The starting design is an antibody Fv modelled against the nucleoid-associated protein Synpcc7942_0464 from Synechococcus elongatus, and it sits on the target almost entirely through its heavy chain. All structures and binding outcomes described here come from computation, and none has been measured experimentally.

Target sequence: MAGKGFGFSLGKMKELADAFKKAQQVQEGAKQVQEDLNNMEIEGQAQGGLVKVWVSGNQEPLRAEIAPEALNEGAEVLSELVAAAMKDAYQKSTAAMKEKMEALTAGLGIPGL

Starting design: VH: QVQLVQSGAEVKKPGSSVKVSCKASGGTRPVGLISWVRQAPGQGLEWMGWINIGLGKANYAQKFQGRVIITADESSNTAYMELNSLKSEDTAVYYCAKIRVQWEPGDPDGLIYTLDIWGQGTMVTVSS VL: DIVLTQTPLSLPVSLGDQASISCRSSQSLVASSGNNYLHWYLQKPGQSPKLLIYKASNRESGVPDRFSGSGSGTDFTLKISRVEAEDLGVYFCSQTLQGNPVTFGAGTKLELK

Folding the sequences together gives this model.
């Protein structure tokens, strides 16, 4: 509807401005959530901490610790422990992401979220 | 491993300002959160505030509100603390420290903040 | 502000002794999660503080197992089972329950008799 631009009321201009502000608030909130998650350290572990892995809240690998006792398990078992610790860290980081996104949408009052 | 290196000792007159730098290096990723803590001679530790480097957002202890300015340069991974209107009581060692934020399941609103890596300290002496 | 009261302020010991340092908080440091937001730092002579214990009882990586933390709510204890020369210095408790302000106890100086 090309003619819509000339029939644009001041009420429609206010509606568009409000929509842009809400979109900007979501974008700014998402940036803050990403920064907060980036600064978190989340520990995953396997077998009572024989292998520990840390990731950020954005799932960036940070560091690992392998207990000396774990070195006696052999490469195949150690590889399984590393994978288990990574999975634990991944699941925890995913939970942290979900928590922060839910808090963001709740703070903005978006229905249905 | 992460290291925090601070600028050198300073001698200042009352009423002037001091700006201390804190450069992070040696980690696998940039340091995102820096706290500032001071220690007067023979005294305990006093928290001054902290900064989120990525957002450029600082938070200040009420005692220092209006006198301290905490800033950062994200590209150099350096934080700065500026203390204005210096008094003799501001004579202290000023430390920066990396904030580690730990999140665990079951505490969705609670984050555990610790100061896991400290700079070497910067002595600031305020005397006439 | 949350006030942390450490006792004793000075603790003379002989090497090999057990040492015990108390930290009492003016408010409970237990969050809704059940976690205690109380941490311990050691400042050796001429050095910066170093983190020893976080969340009341968790040893930081590289801290010897002769260090143990305990307590909950308002009353916390740091114990050293057998004091070594490298343990001498000032011990500070710290709380981070609210994140602003962060507060510290006045310190306990562990020193030779």
């Amino acid at each position: 509807m090309a003619g819509k631009g000339f029939g644009f009321s001041l009420g429609k201009m206010k509606e568009l401005a409000d929509a842009f502000k809400k979109a900007q608030q979501v974008q700014e909130g998402a940036k803050q959530v990403q920064e907060d998650l980036n600064n978190m350290e989340i520990e995953g572990q396997a077998q009572g901490g024989l292998v520990k892995v840390w990731v950020s809240g954005n799932q960036e690998p940070l560091r690992a610790e392998i207990a000396p006792e774990a070195l006696n398990e052999g490469a195949e078992v150690l590889s399984e422990l590393v994978a288990a610790a990574m999975k634990d860290a991944y699941q925890k980081s995913t939970a942290a992401m979900k928590e922060k996104m839910e808090a963001l949408t709740a703070g903005l009052g978006i229905p249905g979220l | 491993q992460v290291q925090l290196v601070q600028s050198g000792a300073e001698v200042k007159k009352p009423g002037s300002s001091v700006k201390v730098s804190c450069k992070a290096s040696g980690g696998t990723r940039p340091v995102g959160l820096i706290s500032w803590v001071r220690q007067a001679p023979g005294q305990g530790l006093e928290w001054m505030g902290w900064i989120n480097i990525g957002l450029g957002k600082a938070n200040y202890a009420q005692k220092f509100q209006g006198r301290v300015i905490i800033t950062a340069d994200e590209s150099s991974n350096t934080a700065y603390m500026e203390l204005n209107s210096l008094k003799s009581e501001d004579t202290a060692v000023y430390y920066c420290a990396k904030i580690r934020v730990q999140w665990e399941p079951g505490d969705p609103d609670g984050l555990i903040y610790t100061l896991d890596i400290w700079g070497q300290g910067t002595m600031v002496t305020v005397s006439s | 502000d949350i006030v942390l009261t450490q006792t004793p302020l000075s603790l003379p010991v002989s090497l090999g002794d057990q040492a015990s340092i108390s930290c009492r908080s003016s408010q409970s440091l237990v969050a809704s999660s059940g976690n205690n937001y109380l941490h311990w730092y050691l400042q050796k002579p001429g050095q910066s503080p170093k983190l020893l214990i976080y969340k009341a009882s968790n040893r930081e990586s590289g801290v010897p197992d002769r260090f143990s933390g305990s307590g909950s709510g308002t009353d916390f204890t740091l114990k050293i089972s057998r004091v070594e020369a490298e343990d001498l210095g000032v011990y500070f408790c710290s709380q981070t329950l609210q994140g602003n302000p962060v507060t510290f106890g006045a310190g306990t100086k562990l020193e030779l008799k």

Numbering is sequential along each chain. Heavy-chain and light-chain residues are marked HC and LC, and unmarked residues belong to the target. In CDR-H3, HC V101 forms a backbone hydrogen bond with the strand residue E41, while HC W103 lies between M40, I42 and the helix running from K92 to E99. CDR-H1 and CDR-H2 cover the helix from K31 to N39, and HC R29 reaches across to form a salt bridge with E60. LC S61 adds a hydrogen bond to E65. Each trial is compared with the reference, meaning the best design up to that point.

The first trial, HC R100K, is computed to be unfavorable. Like arginine, lysine rests against E41 and places a positive charge near R63. The unchanged contacts do not explain the loss, although arginine's broad guanidinium group may suit E41 better than a compact amine.

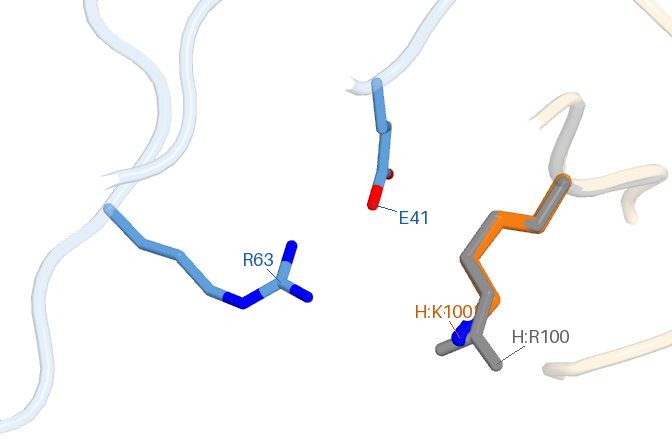
HC R100K near target E41 and R63, with the old side chain in gray, the new one in orange and target residues in blue. Throughout, dashed lines are the polar contacts of just the one model drawn; a bond that most other predictions lack is treated as absent in the text.

Combining HC R100K, HC V101L and HC L111A is predicted to be severely damaging, and no reliable binding pose emerges. In the reference, HC V101 and HC L111 both lean on M40. Reshaping one and truncating the other may undermine that hydrophobic cluster, adding to the cost of the lysine.

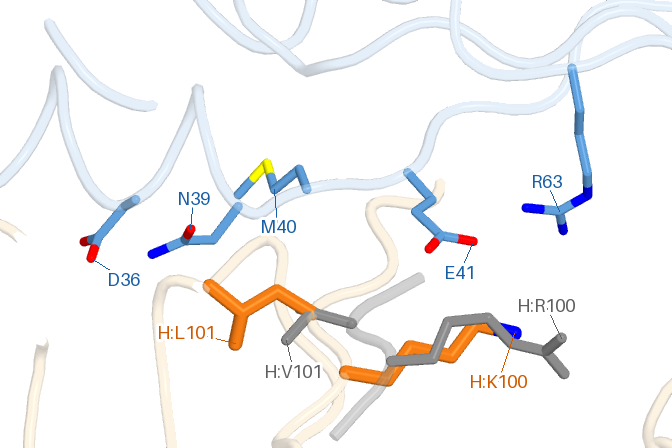
HC V101L and HC R100K with target D36, N39, M40, E41 and R63.

A trial of HC V101I, HC W103F and HC P108N comes out behind in the prediction. Isoleucine keeps the backbone bond to E41 and adds contact with N39, while position 108 remains marginal to E99. Phenylalanine retains most of tryptophan's packing but loses K92 and cannot donate a hydrogen bond to E99. That missing donor is a plausible cause, though it is not isolated.

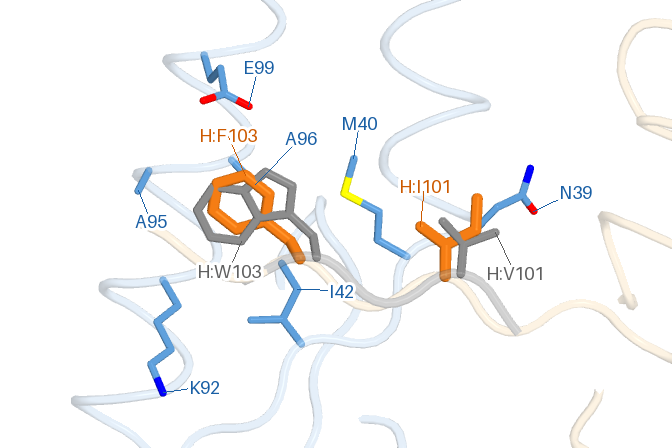
HC W103F and HC V101I with target N39, M40, I42, K92, A95, A96 and E99.

In CDR-H2, HC N52V with HC L55I is computed to be strongly unfavorable, leaving the placement of the antibody uncertain. The original asparagine grazes E35, D36 and N39, and the leucine lies along K31, Q32 and E35. Valine may be ill suited to such polar surroundings, but this trial cannot separate the two replacements.

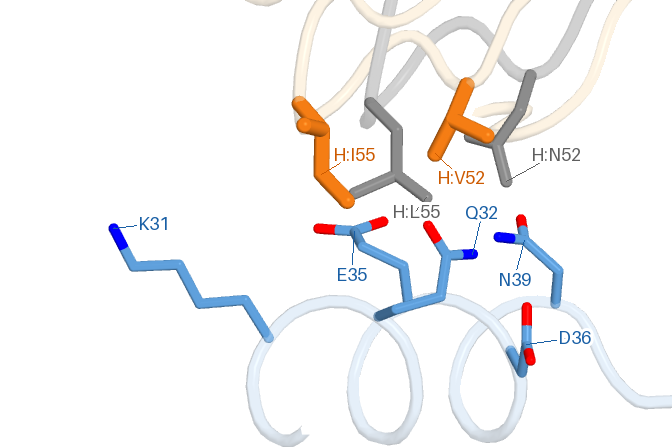
HC L55I and HC N52V with target K31, Q32, E35, D36 and N39.

HC L111I is predicted to be tolerated, without displacing the reference. Isoleucine gives up leucine's contact with M40, HC W103 stops packing against E99, and HC D109 approaches that like-charged glutamate. The neutral result suggests that leucine's contact with M40 is dispensable on its own.

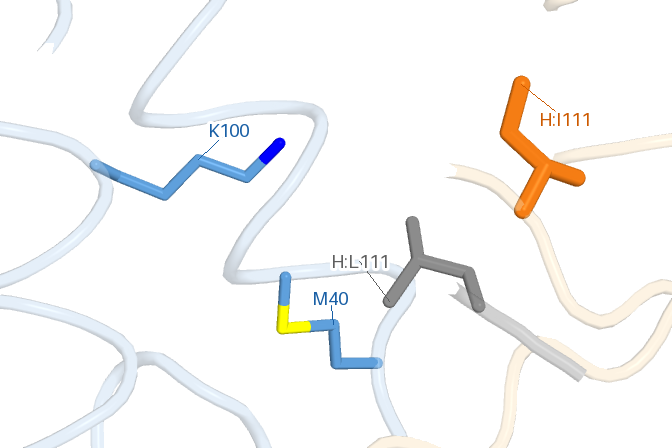
HC L111I with target M40 and K100.

With HC L33F, the design falls behind in the prediction. Both side chains rest on N39, so the contacts offer no clear reason. The rigid ring may simply fit less well beside this helix.

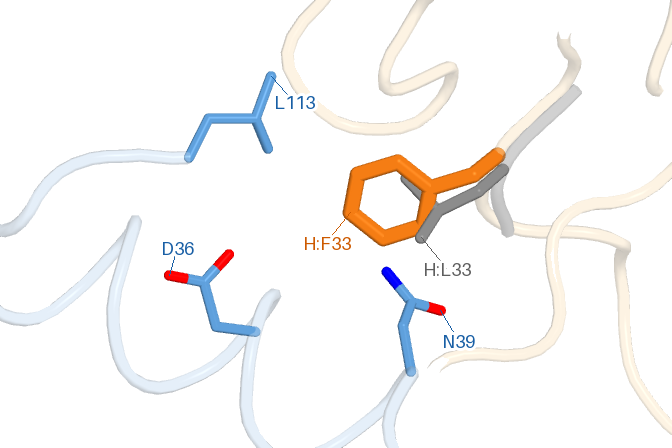
HC L33F with target D36, N39 and L113.

The set HC R100K, HC D107S and HC L111P is predicted to be highly damaging and yields no dependable model of the complex. Beforehand, HC R100 meets E41, HC D107 only brushes E99, and HC L111 rests on M40. The lysine is already a liability, and proline could compound it by constraining the CDR-H3 backbone.

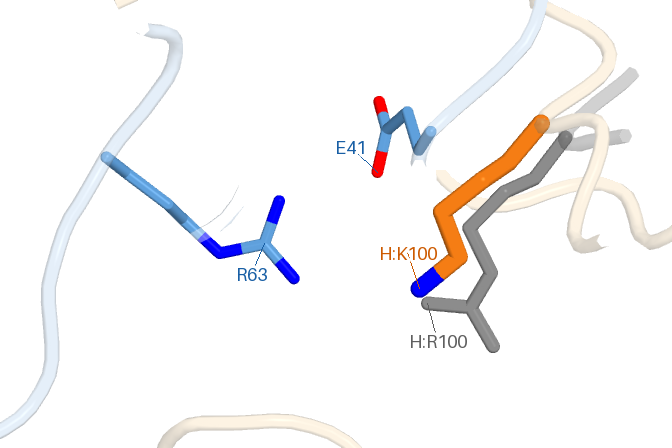
HC R100K with target E41 and R63.

Pairing HC W103Y with HC L111M is computed to be favorable, and both enter the reference. Tyrosine loses K92 and A95 but keeps M40, I42, A96 and the hydrogen bond to E99, and its backbone now bonds with E41. Methionine holds M40 and extends to K100. An aromatic ring bearing a donor appears to suit this greasy patch with its acidic rim, although the flexible methionine may share the credit.

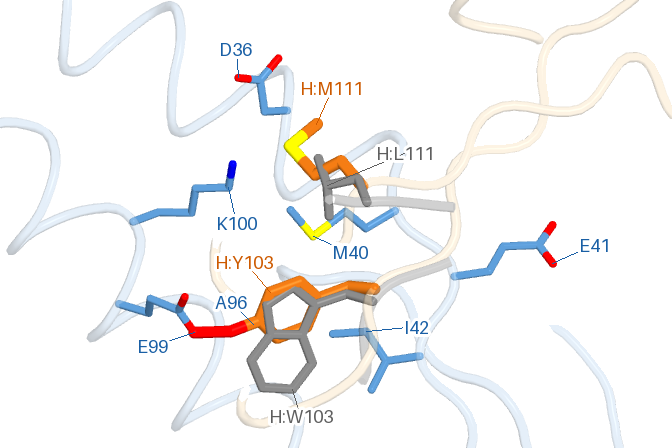
HC W103Y and HC L111M with target D36, M40, E41, I42, A96, E99 and K100.

HC Q102L comes out level in the prediction and is not retained here. Glutamine and leucine each make only glancing contact with E41, so this side chain probably contributes little. A hydrogen bond from LC S61 to E65 appears without evident benefit.

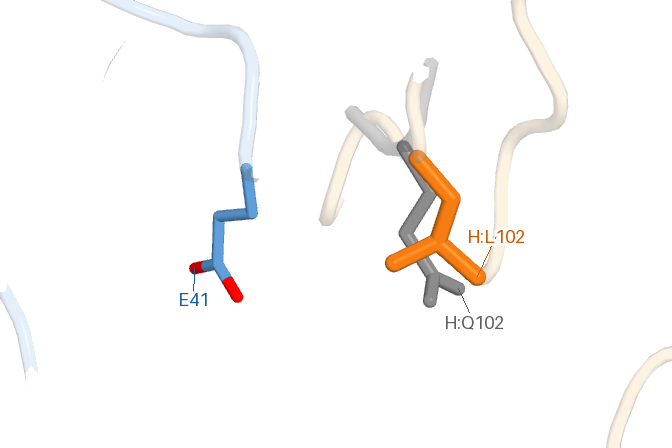
HC Q102L beside target E41.

Introducing glutamines through HC L33Q, HC G54Q and HC P105Q is computed to be unfavorable. Position 54 gains firmer contact with E35, and position 105 begins to skim K92, A95 and E99, but position 33 largely withdraws from N39. HC R29 also loses a hydrogen bond to N38, and HC M111 leaves K100. Replacing glycine and proline may alter the loops at a cost that peripheral contacts do not repay.

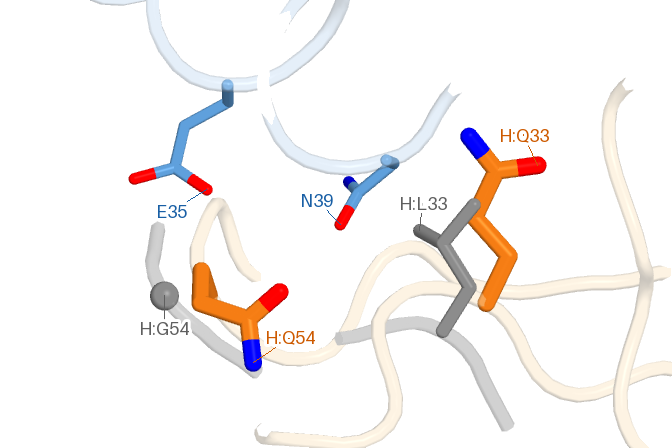
HC G54Q and HC L33Q with target E35 and N39.

HC L55P together with HC Q102D is predicted to be damaging. Proline abandons leucine's packing along K31 and Q32 and scarcely reaches E35, while aspartate sets a negative charge beside E41. Either the lost packing or the repulsion could be responsible. HC K98 gains a salt bridge to E41, but HC M111 loses K100.

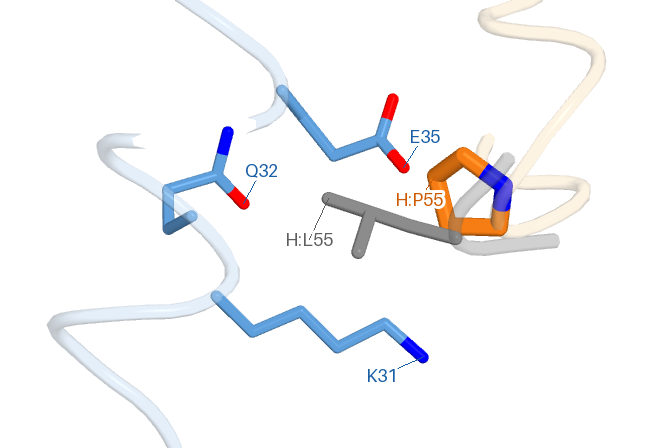
HC L55P with target K31, Q32 and E35.

On its own, HC D107S comes out ahead in the prediction and is carried forward. The aspartate has no persistent target contact and the serine only brushes E99, while HC L33 loses N39 and HC R100 moves away from both E41 and R63. These contacts do not readily explain the gain, but removing a negative charge may help against a largely acidic surface. The earlier failure containing this serine therefore probably arose from the accompanying replacements.

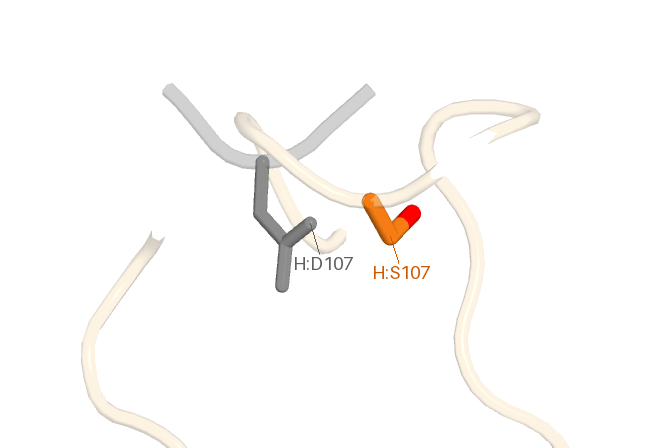
HC D107S, with no target residue near enough to be drawn.

The prediction places HC R29L with HC G110F behind the reference. Leucine touches E60 and L62 but forfeits arginine's salt bridge to E60 and its hydrogen bond to the N38 backbone. Phenylalanine packs against E99, which glycine barely reaches. HC M111 loses K100, while HC K98 and HC R100 engage E41 and HC Y103 packs on E99. The added contacts seem a poor exchange for arginine's polar anchoring, though the loss of glycine may also matter.

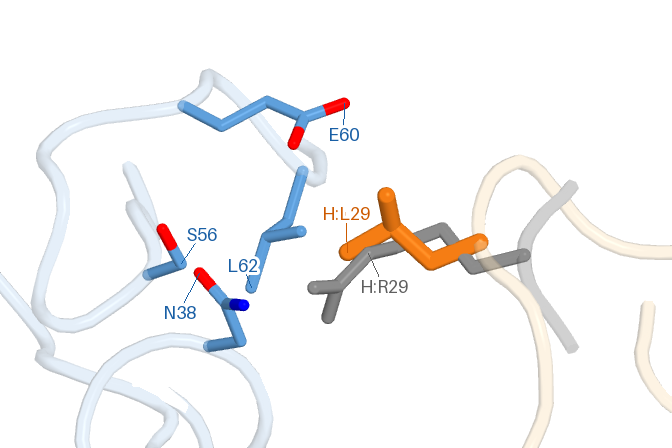
HC R29L with target N38, S56, E60 and L62.

The combination of HC V101R, HC Q102L and LC V102I is predicted to be advantageous, and all three join the reference. Arginine gives up valine's contact with M40, keeps N39 and the backbone bond to E41, and forms salt bridges with E35 and D36. HC N52 now hydrogen-bonds to E35, HC R100 returns to E41 and R63, and HC M111 leaves K100. Since HC L102 remains marginal and LC I102 has no lasting target contact, charge complementarity at position 101 is the likeliest explanation, although it is not tested alone.

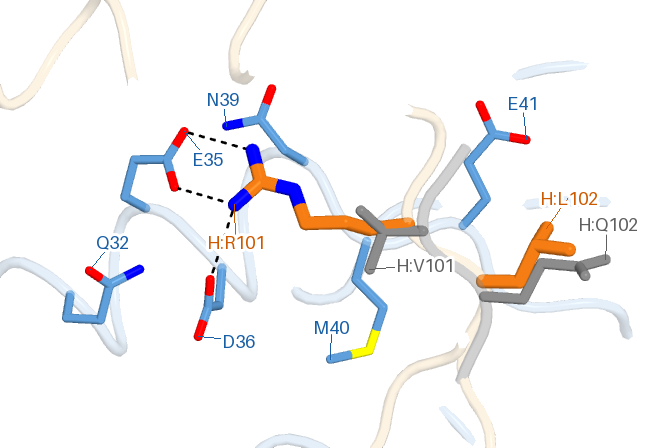
HC V101R and HC Q102L with target Q32, E35, D36, N39, M40 and E41.

In CDR-L1, LC S32P is computed to be neutral, and the reference stands. Neither serine nor proline engages the target consistently, which fits a position outside the interface.

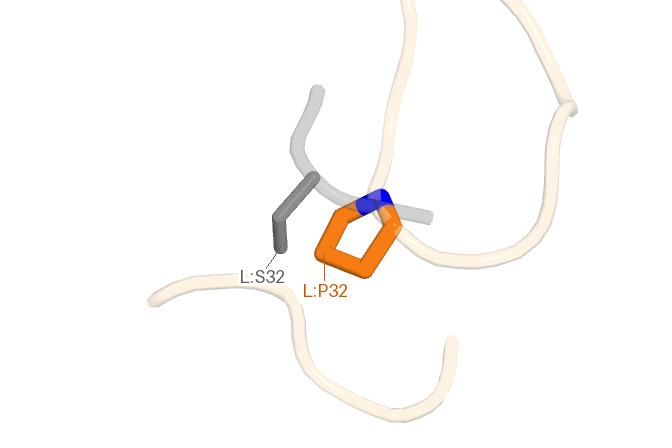
LC S32P, with no target residue within drawing range.

HC L55I with LC S61A is predicted to be tolerated and is not adopted. Isoleucine preserves packing on Q32 and E35 and adds K31, while alanine drops a faint contact with E65. This tolerance points to HC N52V as the likelier cause of the earlier CDR-H2 failure, though the backgrounds differ.

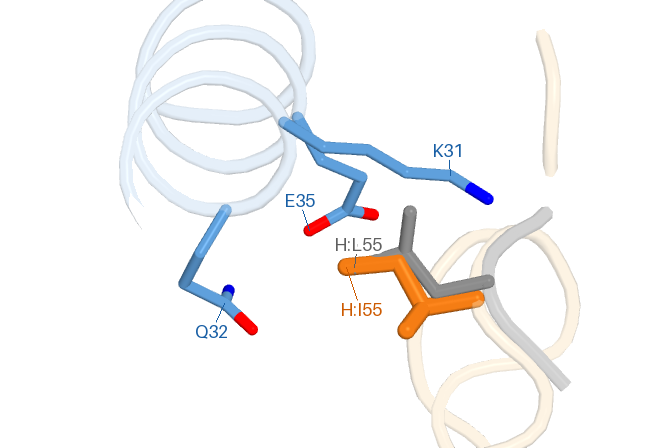
HC L55I with target K31, Q32 and E35.

The best design carries HC V101R, HC Q102L, HC W103Y, HC D107S, HC L111M and LC V102I. It comes out far ahead of the start in the prediction, with a confidently modelled interface.

Final design: VH: QVQLVQSGAEVKKPGSSVKVSCKASGGTRPVGLISWVRQAPGQGLEWMGWINIGLGKANYAQKFQGRVIITADESSNTAYMELNSLKSEDTAVYYCAKIRRLYEPGSPDGMIYTLDIWGQGTMVTVSS VL: DIVLTQTPLSLPVSLGDQASISCRSSQSLVASSGNNYLHWYLQKPGQSPKLLIYKASNRESGVPDRFSGSGSGTDFTLKISRVEAEDLGVYFCSQTLQGNPITFGAGTKLELK

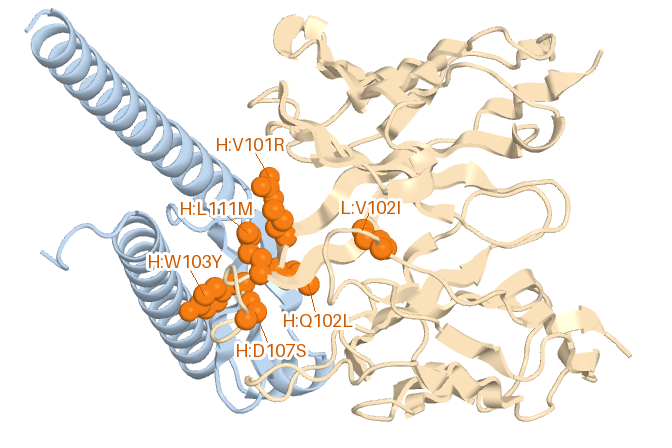
The whole final complex, with the target in pale blue, the binder in pale orange and side chains that differ from the start as orange spheres.

For this target, the predictions favor a heavy chain that combines positive charge with a hydrophobic core. They support arginine at HC 29 for E60 and the N38 backbone, at HC 100 for E41, and at HC 101 for E35 and D36. HC 103 appears to need an aromatic hydrogen-bond donor that covers M40, I42 and A96 and reaches E99, with methionine at HC 111 alongside. The backbones of HC 101 and HC 103 bond with E41. Along the helix bearing E35, the favored designs keep a polar asparagine at HC 52, leucine at HC 33, and leucine or isoleucine at HC 55.

The predictions argue against lysine at HC 100, phenylalanine at HC 33 and aspartate at HC 107. On the weaker evidence of combined replacements, they also discourage aspartate at HC 102, a ring without a donor at HC 103, hydrophobic replacements at HC 29 or HC 52, and proline at HC 55 or HC 111. The light-chain positions examined appear to matter little.